Mutations in a nanobody modelled against ribonuclease VapC

A tyrosine on one helix of the bacterial ribonuclease VapC marked the site examined here, with hydrophobic residues beside it and polar ones around the rim. All structures and binding effects were estimated by computer, and none was measured.

Target sequence: MICIDTNVLVRYLVQDDPEQSVLANRLIDGLSAECPGFIALLTLAELVWVLRRAYGYRRELIQQALAAILTTVEFHIEDRPLALAALQAYENGCGDYADCLIVHGALRAGCETIYTFDRKAARHAGFRLLA

Starting nanobody: QVQLQESGGGLVQAGGSLRLSCAASGRTSSIHAMGWFRQAPGKEREFVATITRRFGITYYTDSVKGRFTISRDNAKNTVYLQMNSLKPDDTAVYYCAAREYGPKLSEDAGDVDYWGQGTQVTVSS

Predicted structure:
Amino acid sequence: MICIDTNVLVRYLVQDDPEQSVLANRLIDGLSAECPGFIALLTLAELVWVLRRAYGYRRELIQQALAAILTTVEFHIEDRPLALAALQAYENGCGDYADCLIVHGALRAGCETIYTFDRKAARHAGFRLLA
Amino acid sequence: QVQLQESGGGLVQAGGSLRLSCAASGRTSSIHAMGWFRQAPGKEREFVATITRRFGITYYTDSVKGRFTISRDNAKNTVYLQMNSLKPDDTAVYYCAAREYGPKLSEDAGDVDYWGQGTQVTVSS
Repeated sequence: MICIDTNVLVRYLVQDDPEQSVLANRLIDGLSAECPGFIALLTLAELVWVLRRAYGYRRELIQQALAAILTTVEFHIEDRPLALAALQAYENGCGDYADCLIVHGALRAGCETIYTFDRKAARHAGFRLLA
Repeated sequence: QVQLQESGGGLVQAGGSLRLSCAASGRTSSIHAMGWFRQAPGKEREFVATITRRFGITYYTDSVKGRFTISRDNAKNTVYLQMNSLKPDDTAVYYCAAREYGPKLSEDAGDVDYWGQGTQVTVSS
């Protein structure tokens, strides 16, 4: 099993570097059930941030990219159920994908409350504004 | 070098449907995205829809969302545009477009690497 970093996923998805994108294609297209690609939750959060900030992807495009990654059988996601729950929350408009991962990670860990300074985030279930 | 061949244009009544096809040939392995632009008489060529090779990510101009669907057949190197609920304002020459590289999905005709010759779509009242 090999680990796939954010920049490799970016090259594979965006195809913006002729040399590195070819290398990313060979690596990812060569994955199998016997040799899957590991993708960390942090990598997914970083990918979303890069797609938004560096490439201007809108929310709908990011949703499609995450859905494709999370349904690829050759990818071993660090915590696929958590990543999928976060994607569903993201599709429903509940904050950024990283926030959705934080919320569902906190619920998984048995947290009672998530404290935040963000007034918009404090409106969501499980959050409390720290004042 | 890549060649694009459109088909499926024609005359249709308002509310009707058409399916456009675009087959790519040549060095197609370098293509990142394929899609459609259209040009109405007296207007600039405008973006309609695109689909990426990796993950099949689709993107539409606002005026066609919910009515048009872009899809692809990787084995045939072909993209399709299913156009439903057609309106007279959809009347245009539809151009297949392909892009090899780029940091974002392209709404800009200047970012297109290959064009087809175009197919006429006419929607009558």

Numbering was sequential along each chain and followed no antibody scheme. The nanobody's CDR2 loop lay against that tyrosine, target Y12, with CDR1 and CDR3 alongside. Each mutant was built on and compared with the baseline, the best design up to that point.

L105F changed a CDR3 leucine that rested against target L61. Predicted affinity was essentially unchanged, and the baseline was kept. The phenylalanine still met L61 and also reached target Y57, suggesting that this spot had room for a ring but gained little from it.

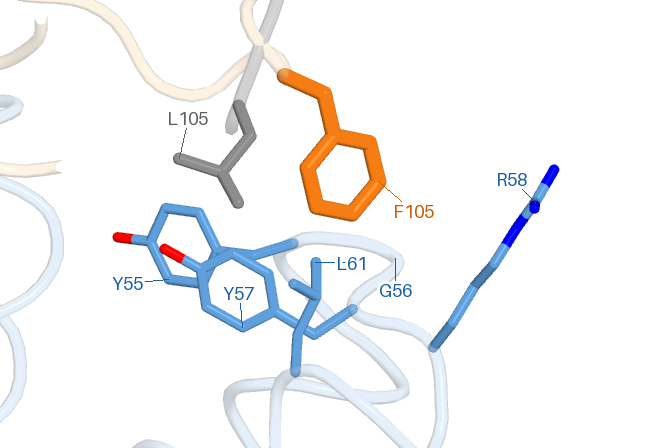
L105F near target Y57 and L61, with the old side chain in gray, the new one in orange and target residues in blue. Here and below, any dashes link polar atoms that lie close in one sampled model; the description keeps to bonds found in a majority of the models.

F55I replaced the CDR2 phenylalanine that sat among target Y12, L13, A68 and I69. Relative to the baseline, this mutant was predicted to bind worse, and it was dropped. It could not be placed reliably on the target. Isoleucine is hydrophobic too, but its shorter, branched shape probably could not fill the space taken by a flat ring.

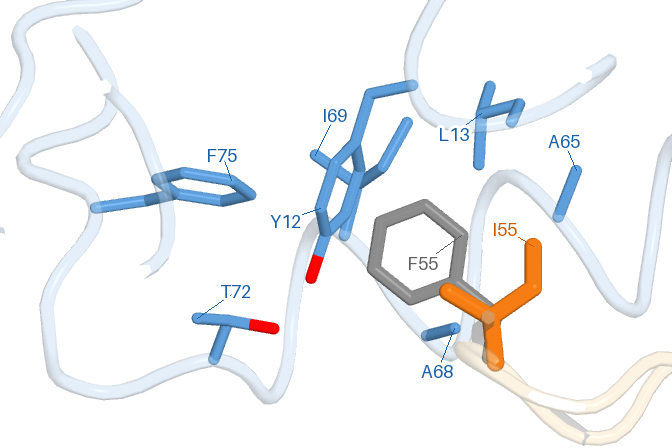
F55I with target Y12, L13, A68 and I69.

H32Q altered a CDR1 histidine lying against target Q15. Modelled binding held, and the baseline stayed. Glutamine made the same contact, so either polar side chain apparently suited this loop residue. Elsewhere, binder K65 came close to the similarly charged target R58.

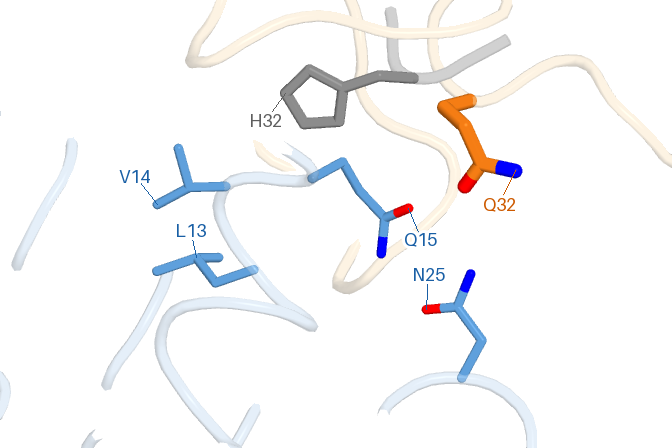
H32Q with target V14 and Q15.

F55Y added a hydroxyl to the binder ring surrounded by target Y12, L13, A68 and I69. The predicted outlook for binding was strongly negative, and the mutation was discarded. No dependable binding position emerged. The hydroxyl may have crowded the pocket or been buried without a hydrogen-bond partner.

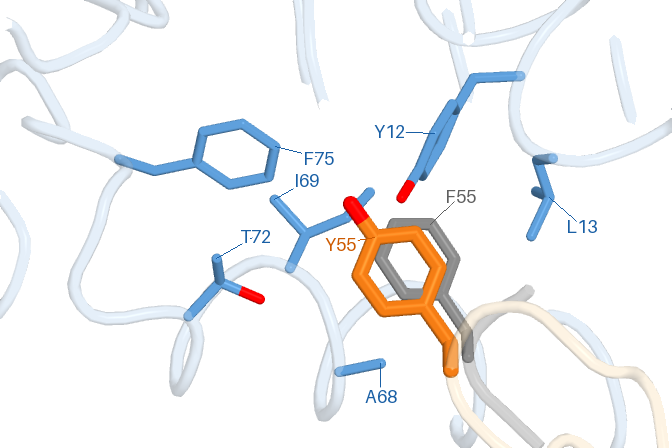
F55Y with target Y12, L13, I69 and F75.

G102E put an acidic side chain on a CDR3 glycine that grazed target V14, Q15 and D16. Predicted binding trailed that of the baseline by a wide margin, so the glycine stayed. The mutant's placement was uncertain. Added bulk, lost backbone flexibility or repulsion from D16 could each have contributed.

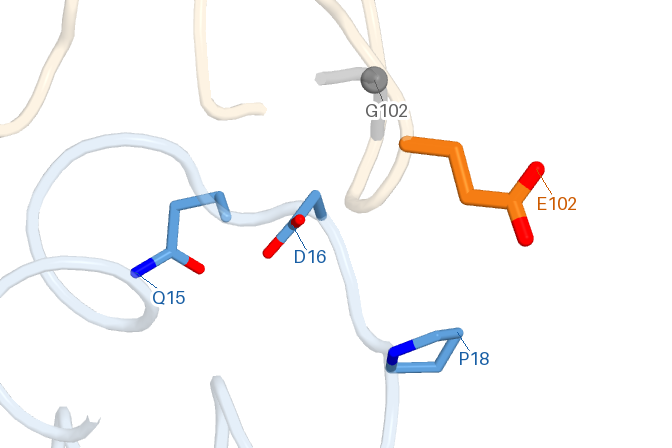
G102E overlaid on the baseline pose, with target Q15, D16 and P18.

R54N shortened a CDR2 arginine that lay against target Y12 and N25, hydrogen-bonded to N25 and formed a salt bridge with target D29. The binder bearing it outperformed the baseline in predicted binding and became the new baseline. Asparagine kept the Y12 contact and the N25 bond and added a hydrogen bond to the Y12 backbone, while binder R53 took over the salt bridge. The compact amide, which can both donate and accept hydrogen bonds, probably fitted this polar rim better, and its neighbor still supplied the charge.

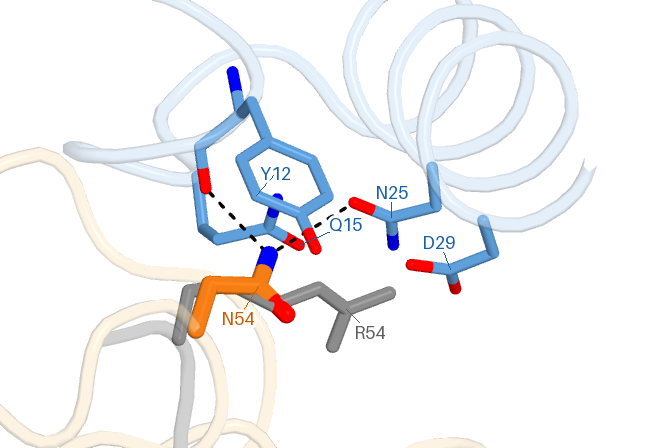
R54N with target Y12, N25 and D29.

R53I+N54R+Y101G+P103L replaced the binder's partner for target D29, the asparagine bonded to target Y12 and N25, a tyrosine against target P18, and a proline skimming target V14, D16 and Y55. Predicted affinity was sharply reduced, and the set was rejected. No reliable complex was obtained. Undoing the R53 and N54 arrangement was a plausible cause, although the CDR3 mutations could have shared in the loss.

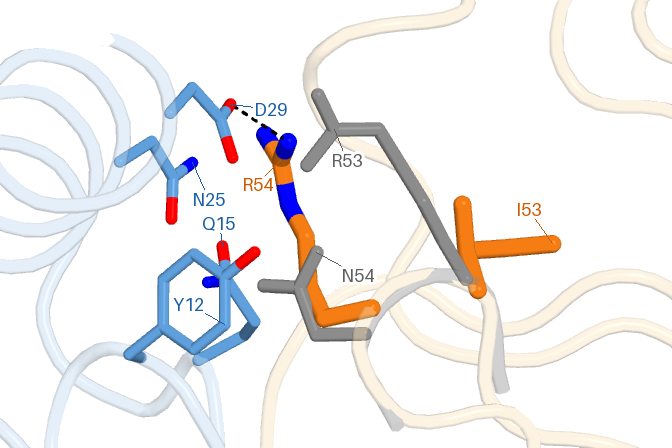
R53I and N54R with target Y12, N25 and D29.

H32S+G56N+Y59F+G102E involved two glycines and two rings. In the baseline, binder H32 hydrogen-bonded to target Q15, G56 brushed target Q64, Y59 bonded to target R58 and leaned on R58 and L61, and G102 shared a backbone hydrogen bond with Q15. The mutant was predicted to bind worse and was not kept. S32 and F59 maintained contact but lost their hydrogen bonds, and a salt bridge from binder K65 to target E60 disappeared. N56 remained marginal and E102 kept the backbone bond. The lost polar contacts may have mattered, but no mutation could be singled out.

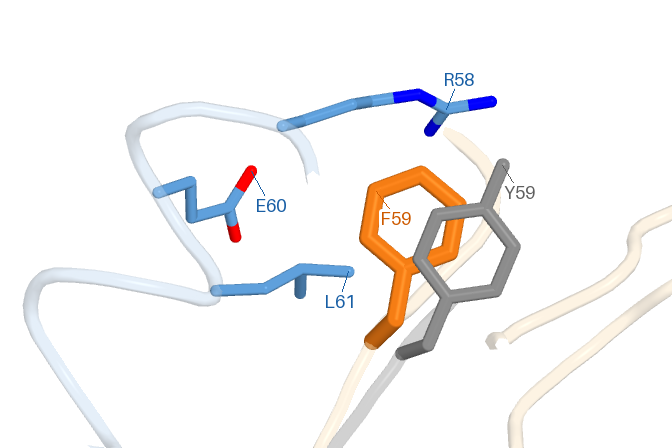
Y59F with target R58, E60 and L61.

N54I+I57Q+G102A+L105F altered the binder's hydrogen-bonding asparagine, a CDR2 isoleucine against target L13, Q64 and A65, the glycine bonded to target Q15, and the leucine on target L61. Modelled binding worsened greatly, and the baseline stood. The mutant had no well-defined position. L105F had been neutral alone on the starting design, so the other mutations were likelier causes, including a greasy side chain at a polar spot and a polar one beside L13.

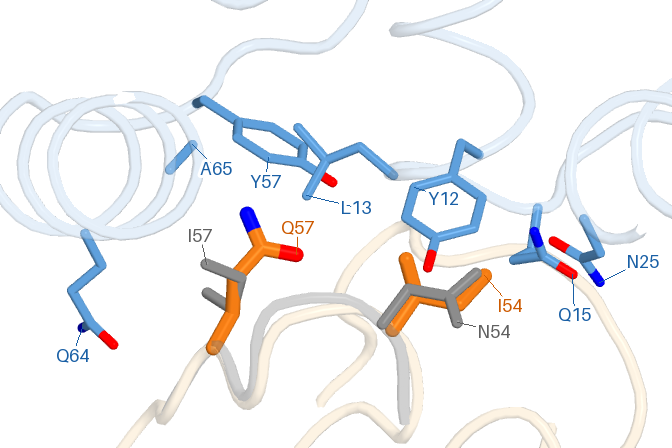
N54I and I57Q overlaid on the baseline pose, with target Y12, L13, N25 and Q64.

F55G+I57W+T58I+G102R changed the pocket phenylalanine, which by now also reached target F75, the isoleucine beside target L13, a threonine bonded to target Q64 through backbone and side chain, and the glycine at target Q15. The computed binding outlook was very poor, and none was adopted. No trustworthy placement was found. Glycine would leave the pocket empty and tryptophan might crowd the adjacent helix, but these effects were not separated.

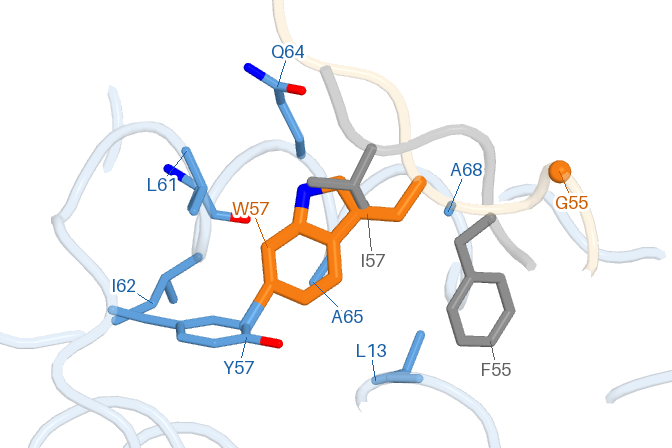
F55G and I57W with target L13, L61, A65 and A68.

N54R+Y101A+P103L+G110S again replaced the asparagine bonded to target Y12 and N25, the tyrosine on target P18 and the lightly touching proline, plus a glycine with no regular target contact. Predicted binding fell far behind that of the baseline, which was retained. R54 bonded to N25 and reclaimed D29, but the Y12 backbone bond and the R53 salt bridge were lost. A101 and L103 only grazed the target, and S110 stayed clear. Reversing R54N probably explained part of the decline.

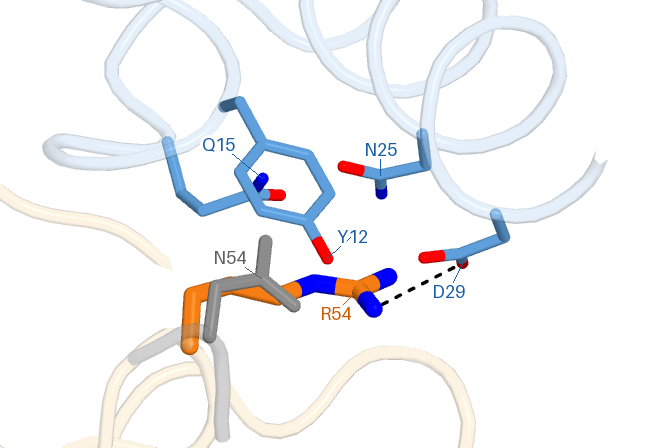
N54R with target Y12, Q15, N25 and D29.

T58L+R99Y+Y101N+K104F replaced the threonine bonded to target Q64, the tyrosine on target P18, and two basic CDR3 residues without lasting target contacts. This binder was predicted to outperform the baseline, and all four mutations were carried forward. F104 settled against target Q15, and L58 kept the backbone bond to Q64. N101 only skimmed Q15 and P18, Y99 stayed off the target, and binder Y59 lost its contacts with target R58. The new aromatic contact may have helped, though it was not isolated. Neither the threonine hydroxyl nor the Y101 ring appeared indispensable.

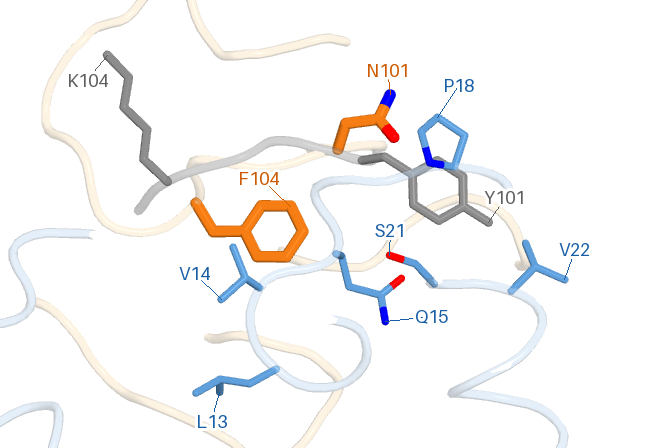
Y101N and K104F with target V14, Q15 and P18.

F55L+G56R+Y59Q+L105F changed the pocket ring, the glycine near target Q64, the tyrosine on target L61, and the leucine against target Y57 and L61. Predicted affinity was greatly reduced, and the set was abandoned. L55 no longer reached target L13 or F75, and F105 traded L61 for target Y55. R56 remained peripheral and Q59 still met L61. Binder G102 and F104 both lost hold of target Q15. A new salt bridge from binder E107 to target R58, and relief of the like-charge approach by binder K65, apparently did not compensate.

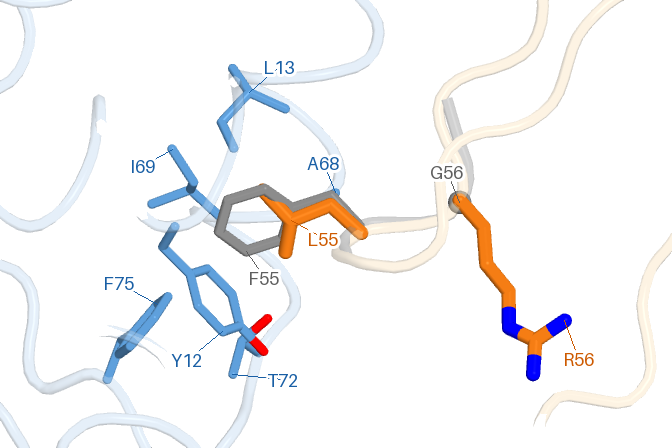
F55L and G56R with target Y12, L13, I69 and F75.

F55L was then made alone, replacing the ring that touched target Y12, L13, A68, I69 and F75. It was expected to bind worse than the baseline, so phenylalanine stayed. Leucine kept Y12, A68 and I69 but missed L13 and F75, consistent with an underfilled pocket. The loss was smaller than in the preceding mutant, implying that the accompanying mutations had added to it.

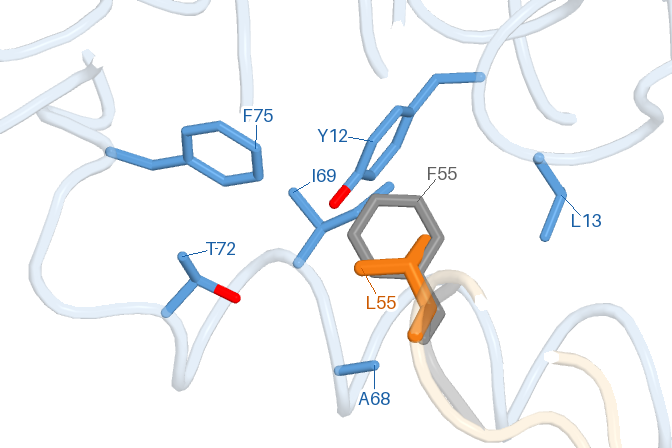
F55L with target Y12, L13, A68 and F75.

L105Y enlarged the leucine against target Y57 and L61. Computed binding held about level, and leucine was retained. Tyrosine kept both contacts and hydrogen-bonded to the backbone of target Y55. However, binder F104 moved from target Q15 to Y57, and binder G102 lost its bond to Q15, while binder K65 drew away from target R58. Gains and losses may have cancelled.

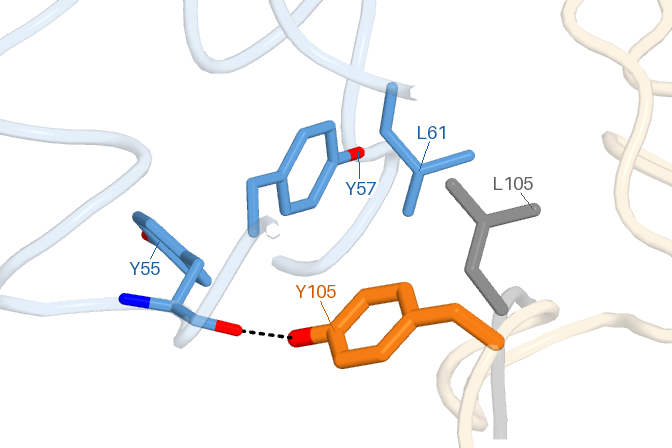
L105Y with target Y55, Y57 and L61.

N54D made an acid of the binder amide bonded to target N25 and the Y12 backbone. The predicted outlook for binding was severely negative, and asparagine was kept. The mutant could not be positioned with confidence. Aspartate is nearly the same size, but its side chain cannot donate a hydrogen bond to a backbone carbonyl, and its charge near target D29 was probably unfavorable.

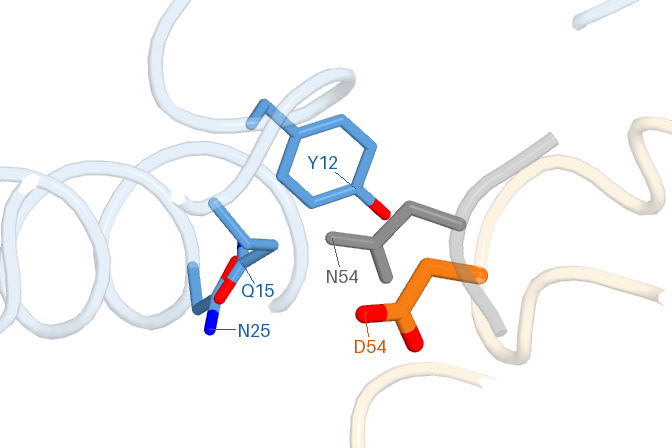
N54D overlaid on the baseline pose, with target Y12, Q15 and N25.

N54I+F55M+F104S+L105I replaced that asparagine, the pocket ring, the phenylalanine on target Q15, and the leucine on target Y57 and L61. Modelled binding lagged far behind that of the baseline, which remained in place. The complex was too uncertain for contacts to be assigned. The result agreed with earlier losses at binder positions 54 and 55, without showing which mutation cost most.

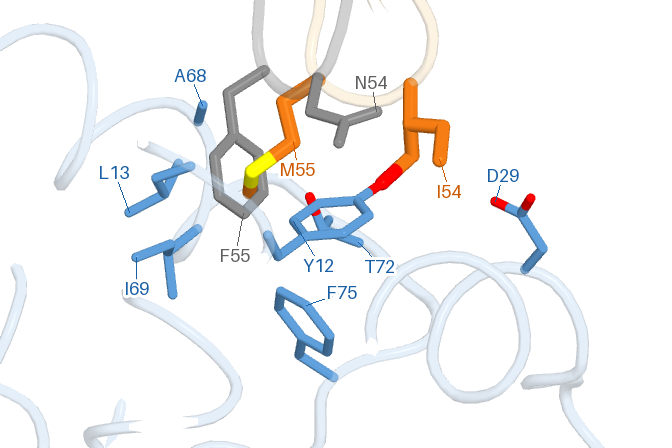
N54I and F55M with target Y12, L13, D29 and I69.

P103K replaced a CDR3 proline that by then had no persistent target contact. The binder bearing it surpassed the baseline in predicted binding and was adopted. The lysine made no stable contact either, but neighboring F104 now also lay against target V14. Removing proline's backbone constraint may have let the loop settle, although contacts at position 103 did not explain the gain.

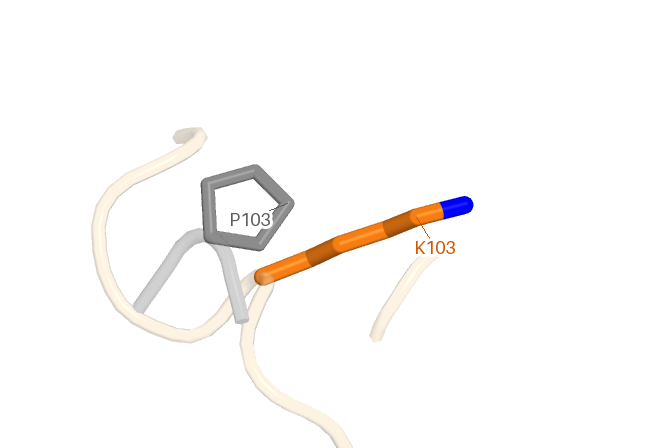
P103K, with no target residue near enough to be drawn.

The best design overall carried R54N+T58L+R99Y+Y101N+P103K+K104F. It was predicted to bind far better than the starting nanobody, with a confidently modelled interface.

Final nanobody: QVQLQESGGGLVQAGGSLRLSCAASGRTSSIHAMGWFRQAPGKEREFVATITRNFGILYYTDSVKGRFTISRDNAKNTVYLQMNSLKPDDTAVYYCAAYENGKFLSEDAGDVDYWGQGTQVTVSS

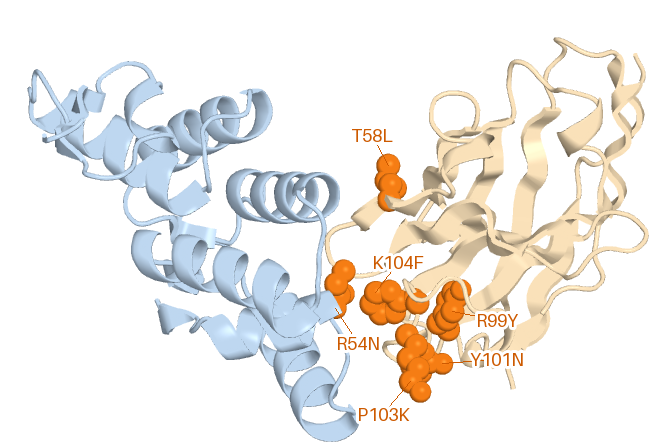
The final complex, with the target in pale blue, the binder in pale orange and side chains differing from the start as orange spheres.

The predictions favored an interface centered on CDR2. Binder position 55 called for phenylalanine in the pocket of target Y12, L13, A68, I69 and F75, where isoleucine, leucine and tyrosine each fared worse. Position 54 favored a small neutral amide bonding to target N25 and the Y12 backbone, with binder R53 pairing with target D29. Arginine and especially aspartate at 54 were disfavored. Binder I57 and Y59 covered the adjoining surface around target L13, L61 and A65, although neither was varied alone, and position 58 could hold target Q64 through its backbone.

Around this center, the predictions accepted histidine or glutamine at binder position 32 and leucine or an aromatic ring at 105. They preferred lysine to proline at 103, beside a phenylalanine at 104 that lay against target V14 and Q15. Glycine was the safest choice at binder position 102, since every mutant that replaced it was predicted to bind worse, though only glutamate was tried alone.